Client: An arginine on one of my target's helices lies where the CDR1 and CDR3 loops of my nanobody meet. The target is a DNA helicase DnaB-like N-terminal domain-containing protein from an Acidobacteriota bacterium.

Its sequence is: MKNRNSEIENRNWNDPSHIVETERRVLRALCQGTPQGAVRATARDVLQAYRWREPVHQVVFDVVLNIPTDLAELVRSQLPARLTRRGFPDVDIDDFFKPHQLSKGEAERLMRELRDQRSEVYTERRRS

The starting nanobody is: EVQLVESGGGVVQPGGSLRLSCAASGFTLSDDIMYWYRQAAGIERELIASITPDGTTSYVDSVKGRFTISRDNSENTMYLQMNSLRAEDTGLYYCTAVLLIGPGPYGIEKDYWGQGTLVTVSS

Predicted starting complex, target first:
């Protein structure tokens, strides 16, 4: 029974820098895809009500989901212009295109961990 | 009102060339991200090329080196120069624009599509 270990595992979620780094890893997988394919459909389903801790991450998430391709090179070419027209011209685009080693399953697990982290107001307003 | 009108399609032999045009009205074409899509019979539309306001162009691998996006801002028109055409390039070609409606951080991206222009590559 591994359910009791969730309280111990959740202590990392009290650290804002851990949350922000996890968001960054998820965004890298969204921007680049994984060896097993893109993760956008899952992200749209799992993270639609998630409030990104870092405001820039929220904007990148919203923009990337609307770019009409999963190909990393094309996503990279369009992301600066879409961010700029929303008022975010200074985002470090290269950070979201650093190599990542997440499988599709690992990226999707991180998305669920972000969704399920403790947020008394945000978690309570999510309804299946 | 926003309109996109494609033209320039036709029948061409393999190895031939065509230039497609996308005339825009109701917005300034160079202020927005513009795309070319194509759709073969029975297949979903696929993105093939894009151009951003700053002039950055991008292409899918299947058309790199053969297709070139350009625009003429004085005519508010985008072009797709298609060279070395192949049978698999046959399809209906659409231009699209994704406009940002409303204030930047909270604006909504809205897709606009032309009616398409047919390209047939056959011997």
């Amino acid at each position: 029974m591994k359910n009791r270990n969730s309280e111990i595992e959740n202590r990392n979620w009290n650290d804002p820098s851990h949350i922000v780094e996890t968001e960054r890893r998820v965004l890298r997988a969204l921007c680049q895809g994984t060896p097993q394919g893109a993760v956008r459909a899952t992200a749209r389903d799992v993270l639609q009500a998630y409030r990104w801790r870092e405001p820039v991450h929220q904007v990148v998430f919203d923009v990337v989901l609307n770019i009409p391709t999963d190909l990393a090179e094309l996503v990279r070419s369009q992301l600066p212009a879409r961010l700029t027209r929303r008022g975010f011209p200074d985002v470090d685009i290269d950070d979201f295109f650093k190599p990542h080693q997440l499988s599709k399953g690992e990226a999707e697990r991180l998305m669920r961990e972000l969704r399920d982290q403790r947020s008394e107001v945000y978690t309570e307003r999510r309804r299946s | 009102e926003v309109q996109l009108v494609e033209s320039g399609g036709g029948v061409v032999q393999p190895g031939g060339s065509l230039r497609l045009s996308c005339a825009a009205s109701g917005f300034t074409l160079s202020d927005d991200i513009m795309y070319w899509y194509r759709q073969a019979a029975g297949i979903e539309r696929e993105l093939i090329a894009s151009i951003t306001p700053d002039g950055t162009t991008s292409y899918v691998d299947s058309v790199k080196g053969r297709f070139t996006i350009s625009r003429d801002n004085s005519e508010n028109t985008m072009y797709l120069q298609m060279n070395s055409l192949r049978a698999e390039d046959t399809g209906l070609y659409y231009c699209t624009a994704v406009l940002l409606i409303g204030p930047g951080p909270y604006g909504i991206e809205k897709d606009y599509w032309g009616q398409g222009t047919l390209v047939t590559v056959s011997s």

Consultant: That is the target's Arg85, numbering sequentially along each chain rather than by an antibody scheme. Every structure and binding outcome here is a computed prediction, with no experimental measurement behind it.

Client: What does P103D do in CDR3?

Consultant: Predicted affinity stays about the same. Neither proline nor aspartate keeps in contact with the target, which probably explains the indifference. The starting design remains the current lead.

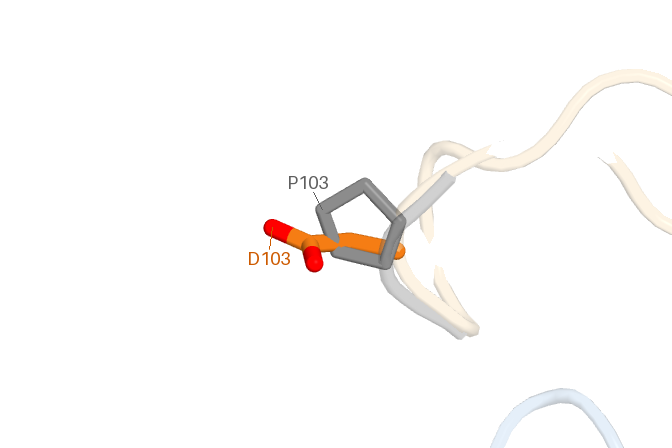
P103D, with no target residue near enough to draw; close-ups show the old side chain in gray, the new in orange and target residues in blue. In every panel, a dashed line is a polar contact in that particular model; the text follows the consensus of the predictions, so the two can differ.

Client: And E109Q, further along that loop?

Consultant: It is predicted to bind worse. Glu109 forms salt bridges with target Arg82 and Arg85 and a hydrogen bond with target Asn66. The glutamine design cannot be placed reliably, but losing the negative charge beside those arginines is the likely cost.

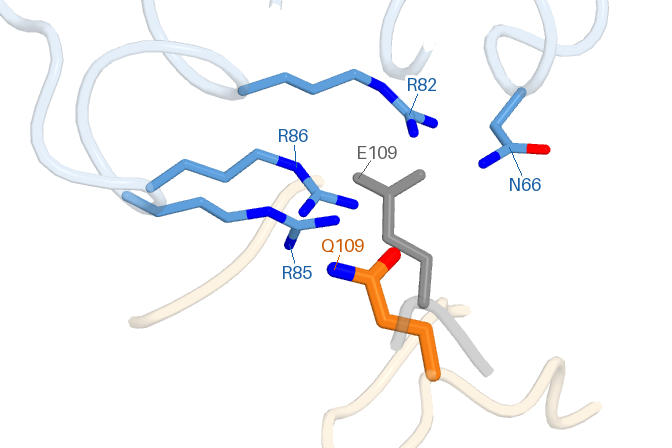
E109Q laid onto the earlier design's pose, with target Asn66, Arg82, Arg85 and Arg86.

Client: What about G104D, also in CDR3?

Consultant: Predicted affinity falls. Gly104 only grazes target Arg85 and Arg86, and the binding arrangement with aspartate is uncertain. An acid might seem suited to arginines, but the loop may need glycine's flexibility.

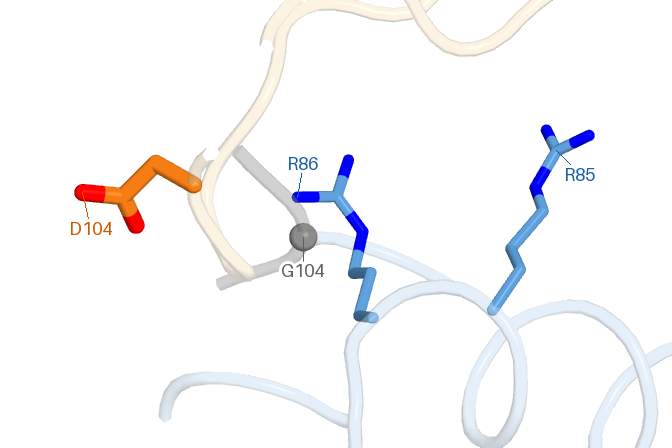
G104D laid onto the earlier design's pose, with target Arg85 and Arg86.

Client: How does S58A in CDR2 fare?

Consultant: It is predicted to bind far better and becomes the current lead. Ser58 rests against target Leu74 and hydrogen-bonds to target Ser77; alanine keeps only the leucine contact. A small nonpolar group plausibly suits that hydrophobic neighbor, avoiding the cost of stripping water from a hydroxyl.

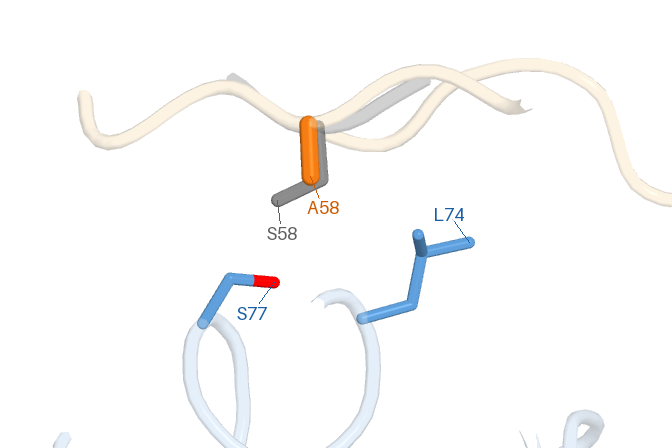
S58A with target Leu74 and Ser77.

Client: With Ala58 kept, what does G107Y do in CDR3?

Consultant: Predicted affinity falls sharply. The backbone of Gly107 hydrogen-bonds to target Arg86, whereas the tyrosine design has no dependable placement. A bulky ring may prevent that close backbone approach.

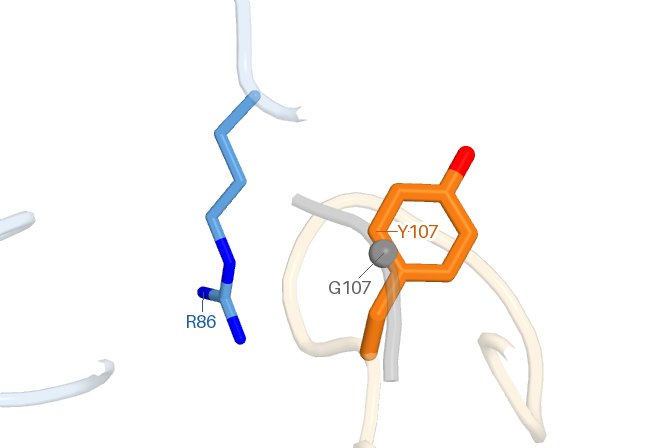
G107Y with target Arg86.

Client: And I33V in CDR1?

Consultant: That design is predicted to bind far worse. Ile33 lies against target Arg82. Valine is one carbon smaller and may leave a gap, though its position is too uncertain to confirm this.

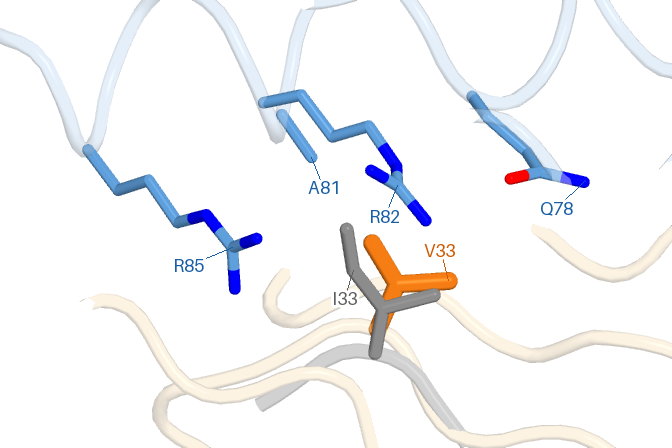
I33V with target Gln78, Ala81, Arg82 and Arg85.

Client: What of L29F in the same loop?

Consultant: Predicted affinity falls. Neither leucine nor phenylalanine makes lasting contact with the target, so the contacts do not explain the drop.

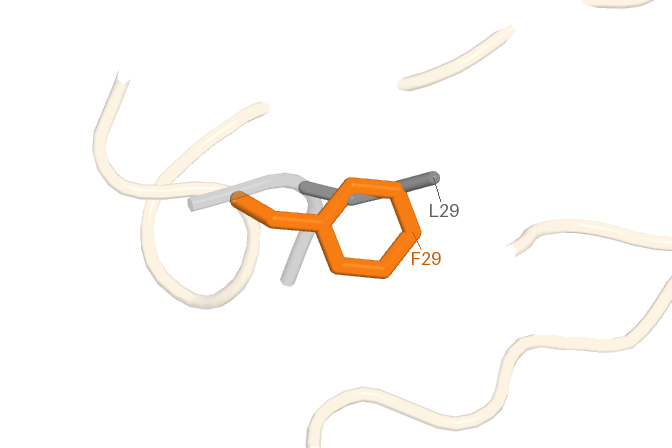
L29F, with no target residue near enough to draw.

Client: How does I33L compare?

Consultant: Predicted affinity is essentially unchanged, and the current lead keeps isoleucine. Leucine preserves the contact with target Arg82 and also reaches target Arg85, which trades its salt bridge with binder Asp32 for a backbone hydrogen bond from binder Asp31. A nonpolar side chain of equal size seems acceptable.

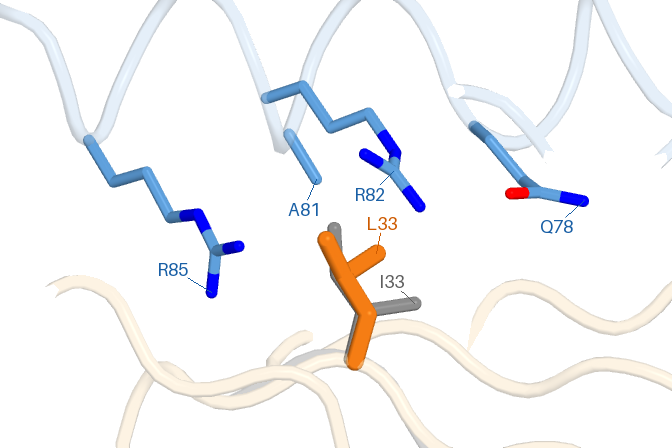
I33L with target Gln78, Ala81, Arg82 and Arg85.

Client: What happens with V98Y, early in CDR3?

Consultant: The design is predicted to bind far worse. Val98 uses its backbone to hydrogen-bond to target Arg85. No reliable arrangement emerges with tyrosine, whose ring may crowd the space around that arginine.

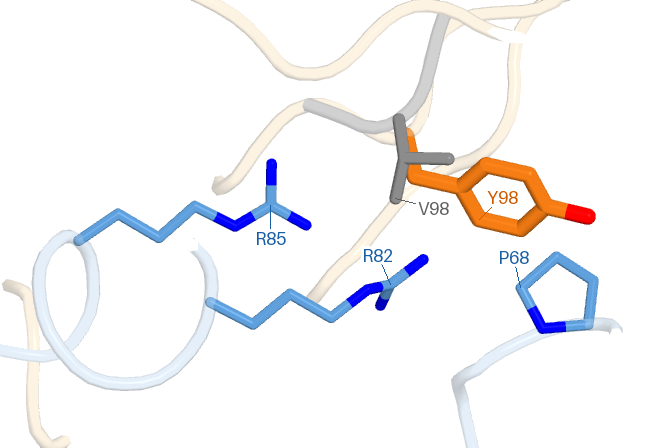
V98Y with target Pro68, Arg82 and Arg85.

Client: And S50R in CDR2?

Consultant: Predicted affinity falls steeply. Ser50 lightly brushes target Ser77 and Gln78, and how the arginine design would sit is unclear. There is probably too little room for a long, charged side chain.

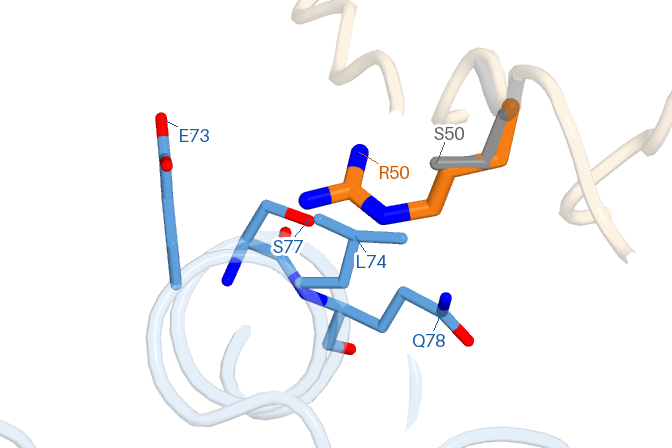
S50R laid onto the earlier design's pose, with target Glu73, Leu74, Ser77 and Gln78.

Client: What does Y35D do in CDR1?

Consultant: Predicted affinity rises, making S58A+Y35D the current lead. Tyr35 leans on target Pro68 and Gln78 and hydrogen-bonds to target Gln78 and Arg82; aspartate retains just the bond to Gln78.

Elsewhere, binder Ile33 now meets target Gln78, and binder Asp31 settles against target Arg85 with a backbone hydrogen bond. Binder Asp32 loses its salt bridge to that arginine, and binder Leu47 leaves target Thr69. Removing the ring may let CDR1 seat better, and an acid may suit the arginine-rich surroundings.

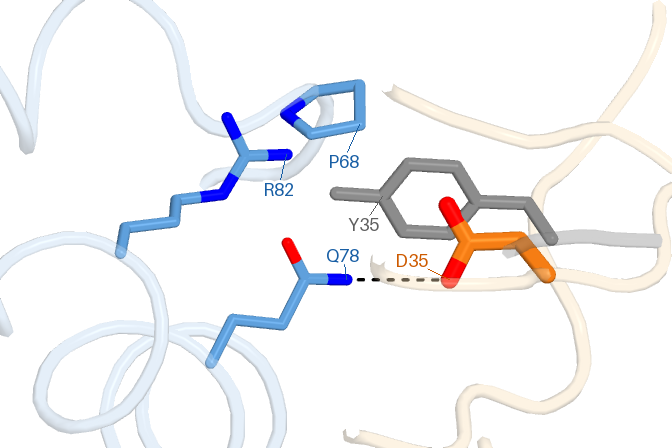
Y35D with target Pro68, Gln78 and Arg82.

Client: On that design, what about G107K?

Consultant: It is predicted to bind far worse. Glycine's backbone hydrogen bond to target Arg86 disappears, and lysine only skims that residue. As with tyrosine, the added side chain may itself be the obstacle.

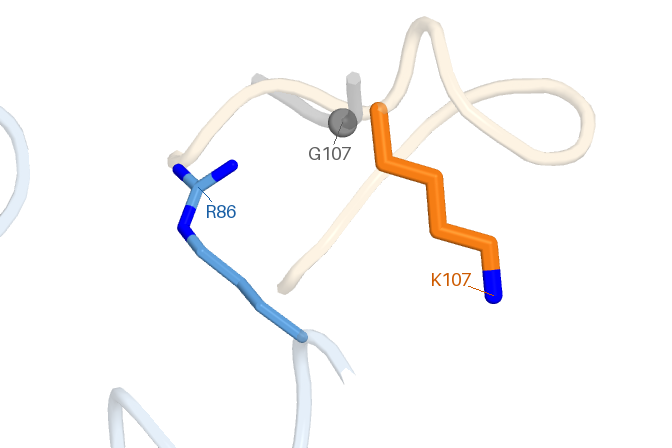
G107K with target Arg86.

Client: And G104W?

Consultant: Predicted affinity falls. In the current lead, the Gly104 backbone hydrogen-bonds to target Arg86. Tryptophan instead bonds to the backbone of target Arg85 and lies against target Gly87. Binder Pro105 replaces binder Leu100 against target Arg86, and binder Glu109 gains packing with target Arg85. The new contacts apparently do not make up for the loop arrangement that glycine allows.

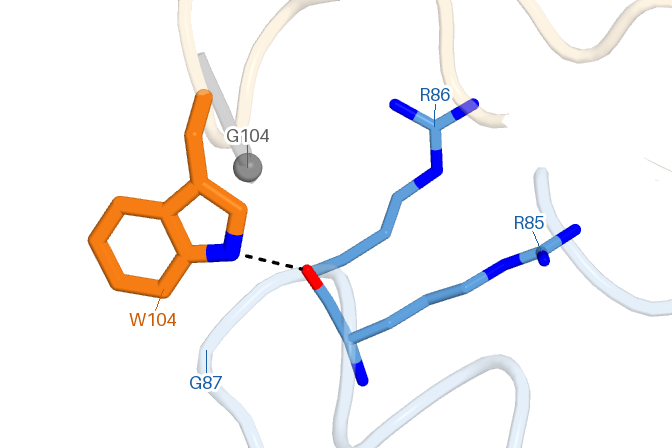
G104W with target Arg85, Arg86 and Gly87.

Client: How does Y59I in CDR2 do?

Consultant: This one is predicted to bind worse. Tyrosine and isoleucine both make only glancing contact with target Glu73 and Leu74. Binder Leu47 regains target Thr69 while binder Asp31 loses its packing against target Arg85, so the cost may be indirect.

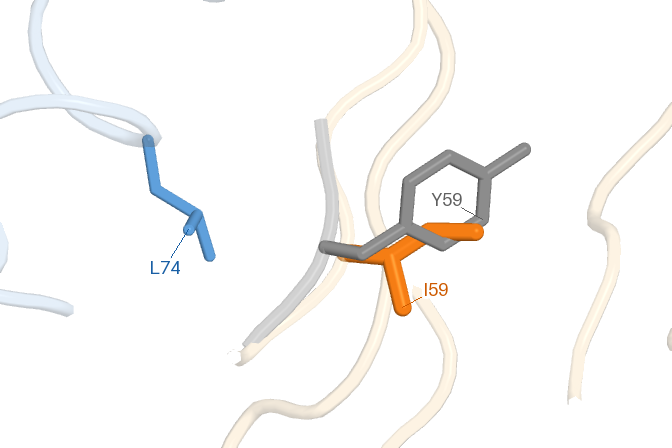
Y59I with target Leu74.

Client: What about G107E?

Consultant: Predicted affinity falls a long way. Glutamate loses glycine's backbone bond to target Arg86 and finds no stable partner, while binder Asp31 loses its hold on target Arg85. With an aromatic, a base and an acid all faring poorly, the likely requirement is glycine's small size or backbone freedom.

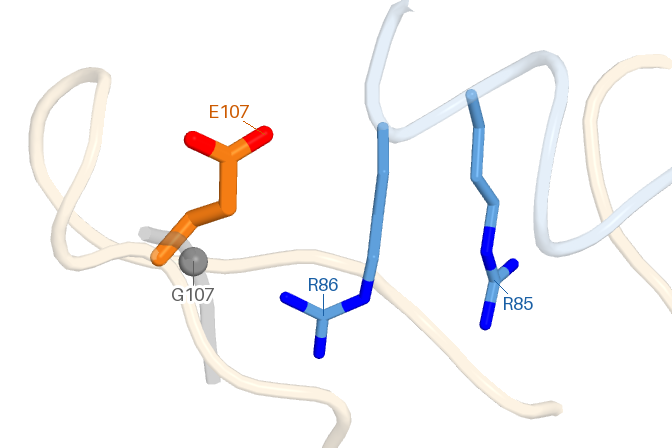
G107E with target Arg85 and Arg86.

Client: Back in CDR1, what does I33W do?

Consultant: It is predicted to bind far worse. Ile33 now nestles among target Gln78, Ala81 and Arg82. Tryptophan is probably too large for that space, although the design's placement is unresolved.

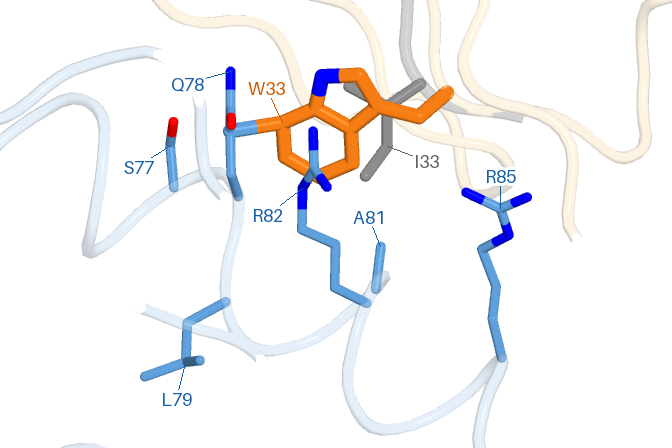
I33W with target Ser77, Gln78, Leu79, Ala81, Arg82 and Arg85.

Client: And I33E?

Consultant: Predicted affinity again falls sharply, with no trustworthy arrangement for the complex. Isoleucine offers a nonpolar surface to target Ala81 and the carbon stems of target Gln78 and Arg82. Burying a charge there may cost more than the nearby arginine repays.

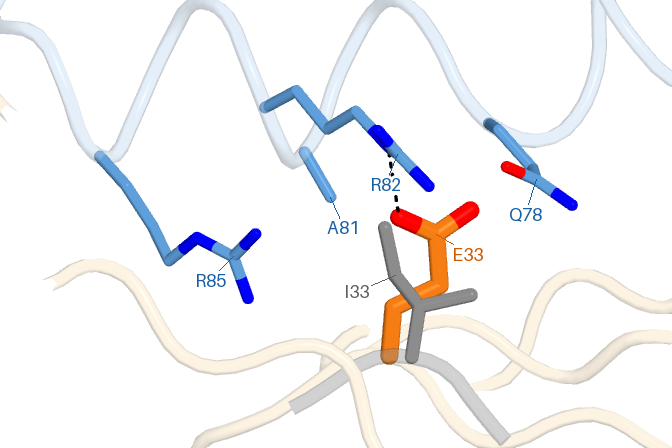
I33E with target Gln78, Ala81, Arg82 and Arg85.

Client: What does L99Y do in CDR3?

Consultant: The design is predicted to bind worse. Both side chains scarcely reach target Arg85, but binder Asp31 loses its backbone bond and packing with that arginine. The larger ring may disturb neighboring CDR1.

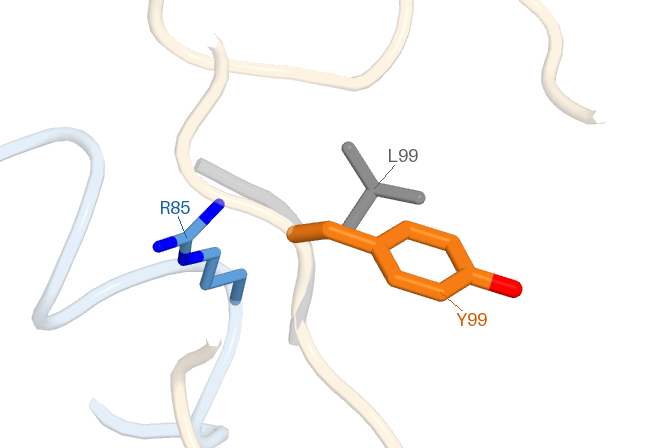
L99Y with target Arg85.

Client: Which design comes out best overall?

Consultant: The one carrying the mutations S58A+Y35D. It is predicted to bind far better than the start, with moderate confidence in its modelled interface.

Its sequence is: EVQLVESGGGVVQPGGSLRLSCAASGFTLSDDIMDWYRQAAGIERELIASITPDGTTAYVDSVKGRFTISRDNSENTMYLQMNSLRAEDTGLYYCTAVLLIGPGPYGIEKDYWGQGTLVTVSS

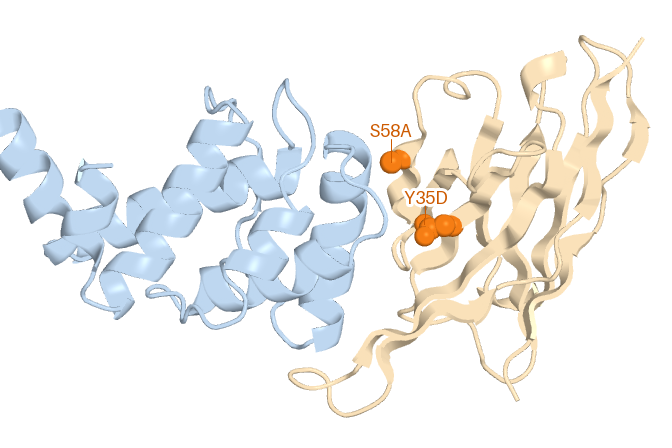
The whole final complex, with the target pale blue, the binder pale orange and the side chains that differ from the start as orange spheres.

Client: So what does this target want from a binder?

Consultant: The predictions favor a close fit around target Arg82, Arg85 and Arg86. The binder supplies an acid at Glu109 for salt bridges, nonpolar packing at Leu100, and backbone hydrogen bonds from Asp31, Val98, Gly104 and Gly107.

Facing target Gln78, Ala81 and Arg82, they favor isoleucine or leucine at binder position 33 over smaller, bulkier or acidic alternatives. Target Gln78 takes hydrogen bonds from compact polar groups, binder Asp35 and Ser50. Beside target Leu74, alanine is strongly preferred to serine at binder position 58, while binder Lys64 pairs with target Glu73, a contact no mutation tests.

On the binder, the predictions argue against replacing Gly104 or Gly107, neutralizing Glu109, enlarging residues 29, 50, 98 or 99, or swapping Tyr59 for isoleucine. Even against this arginine-rich surface, they favor an added acid only where it also appears to fit.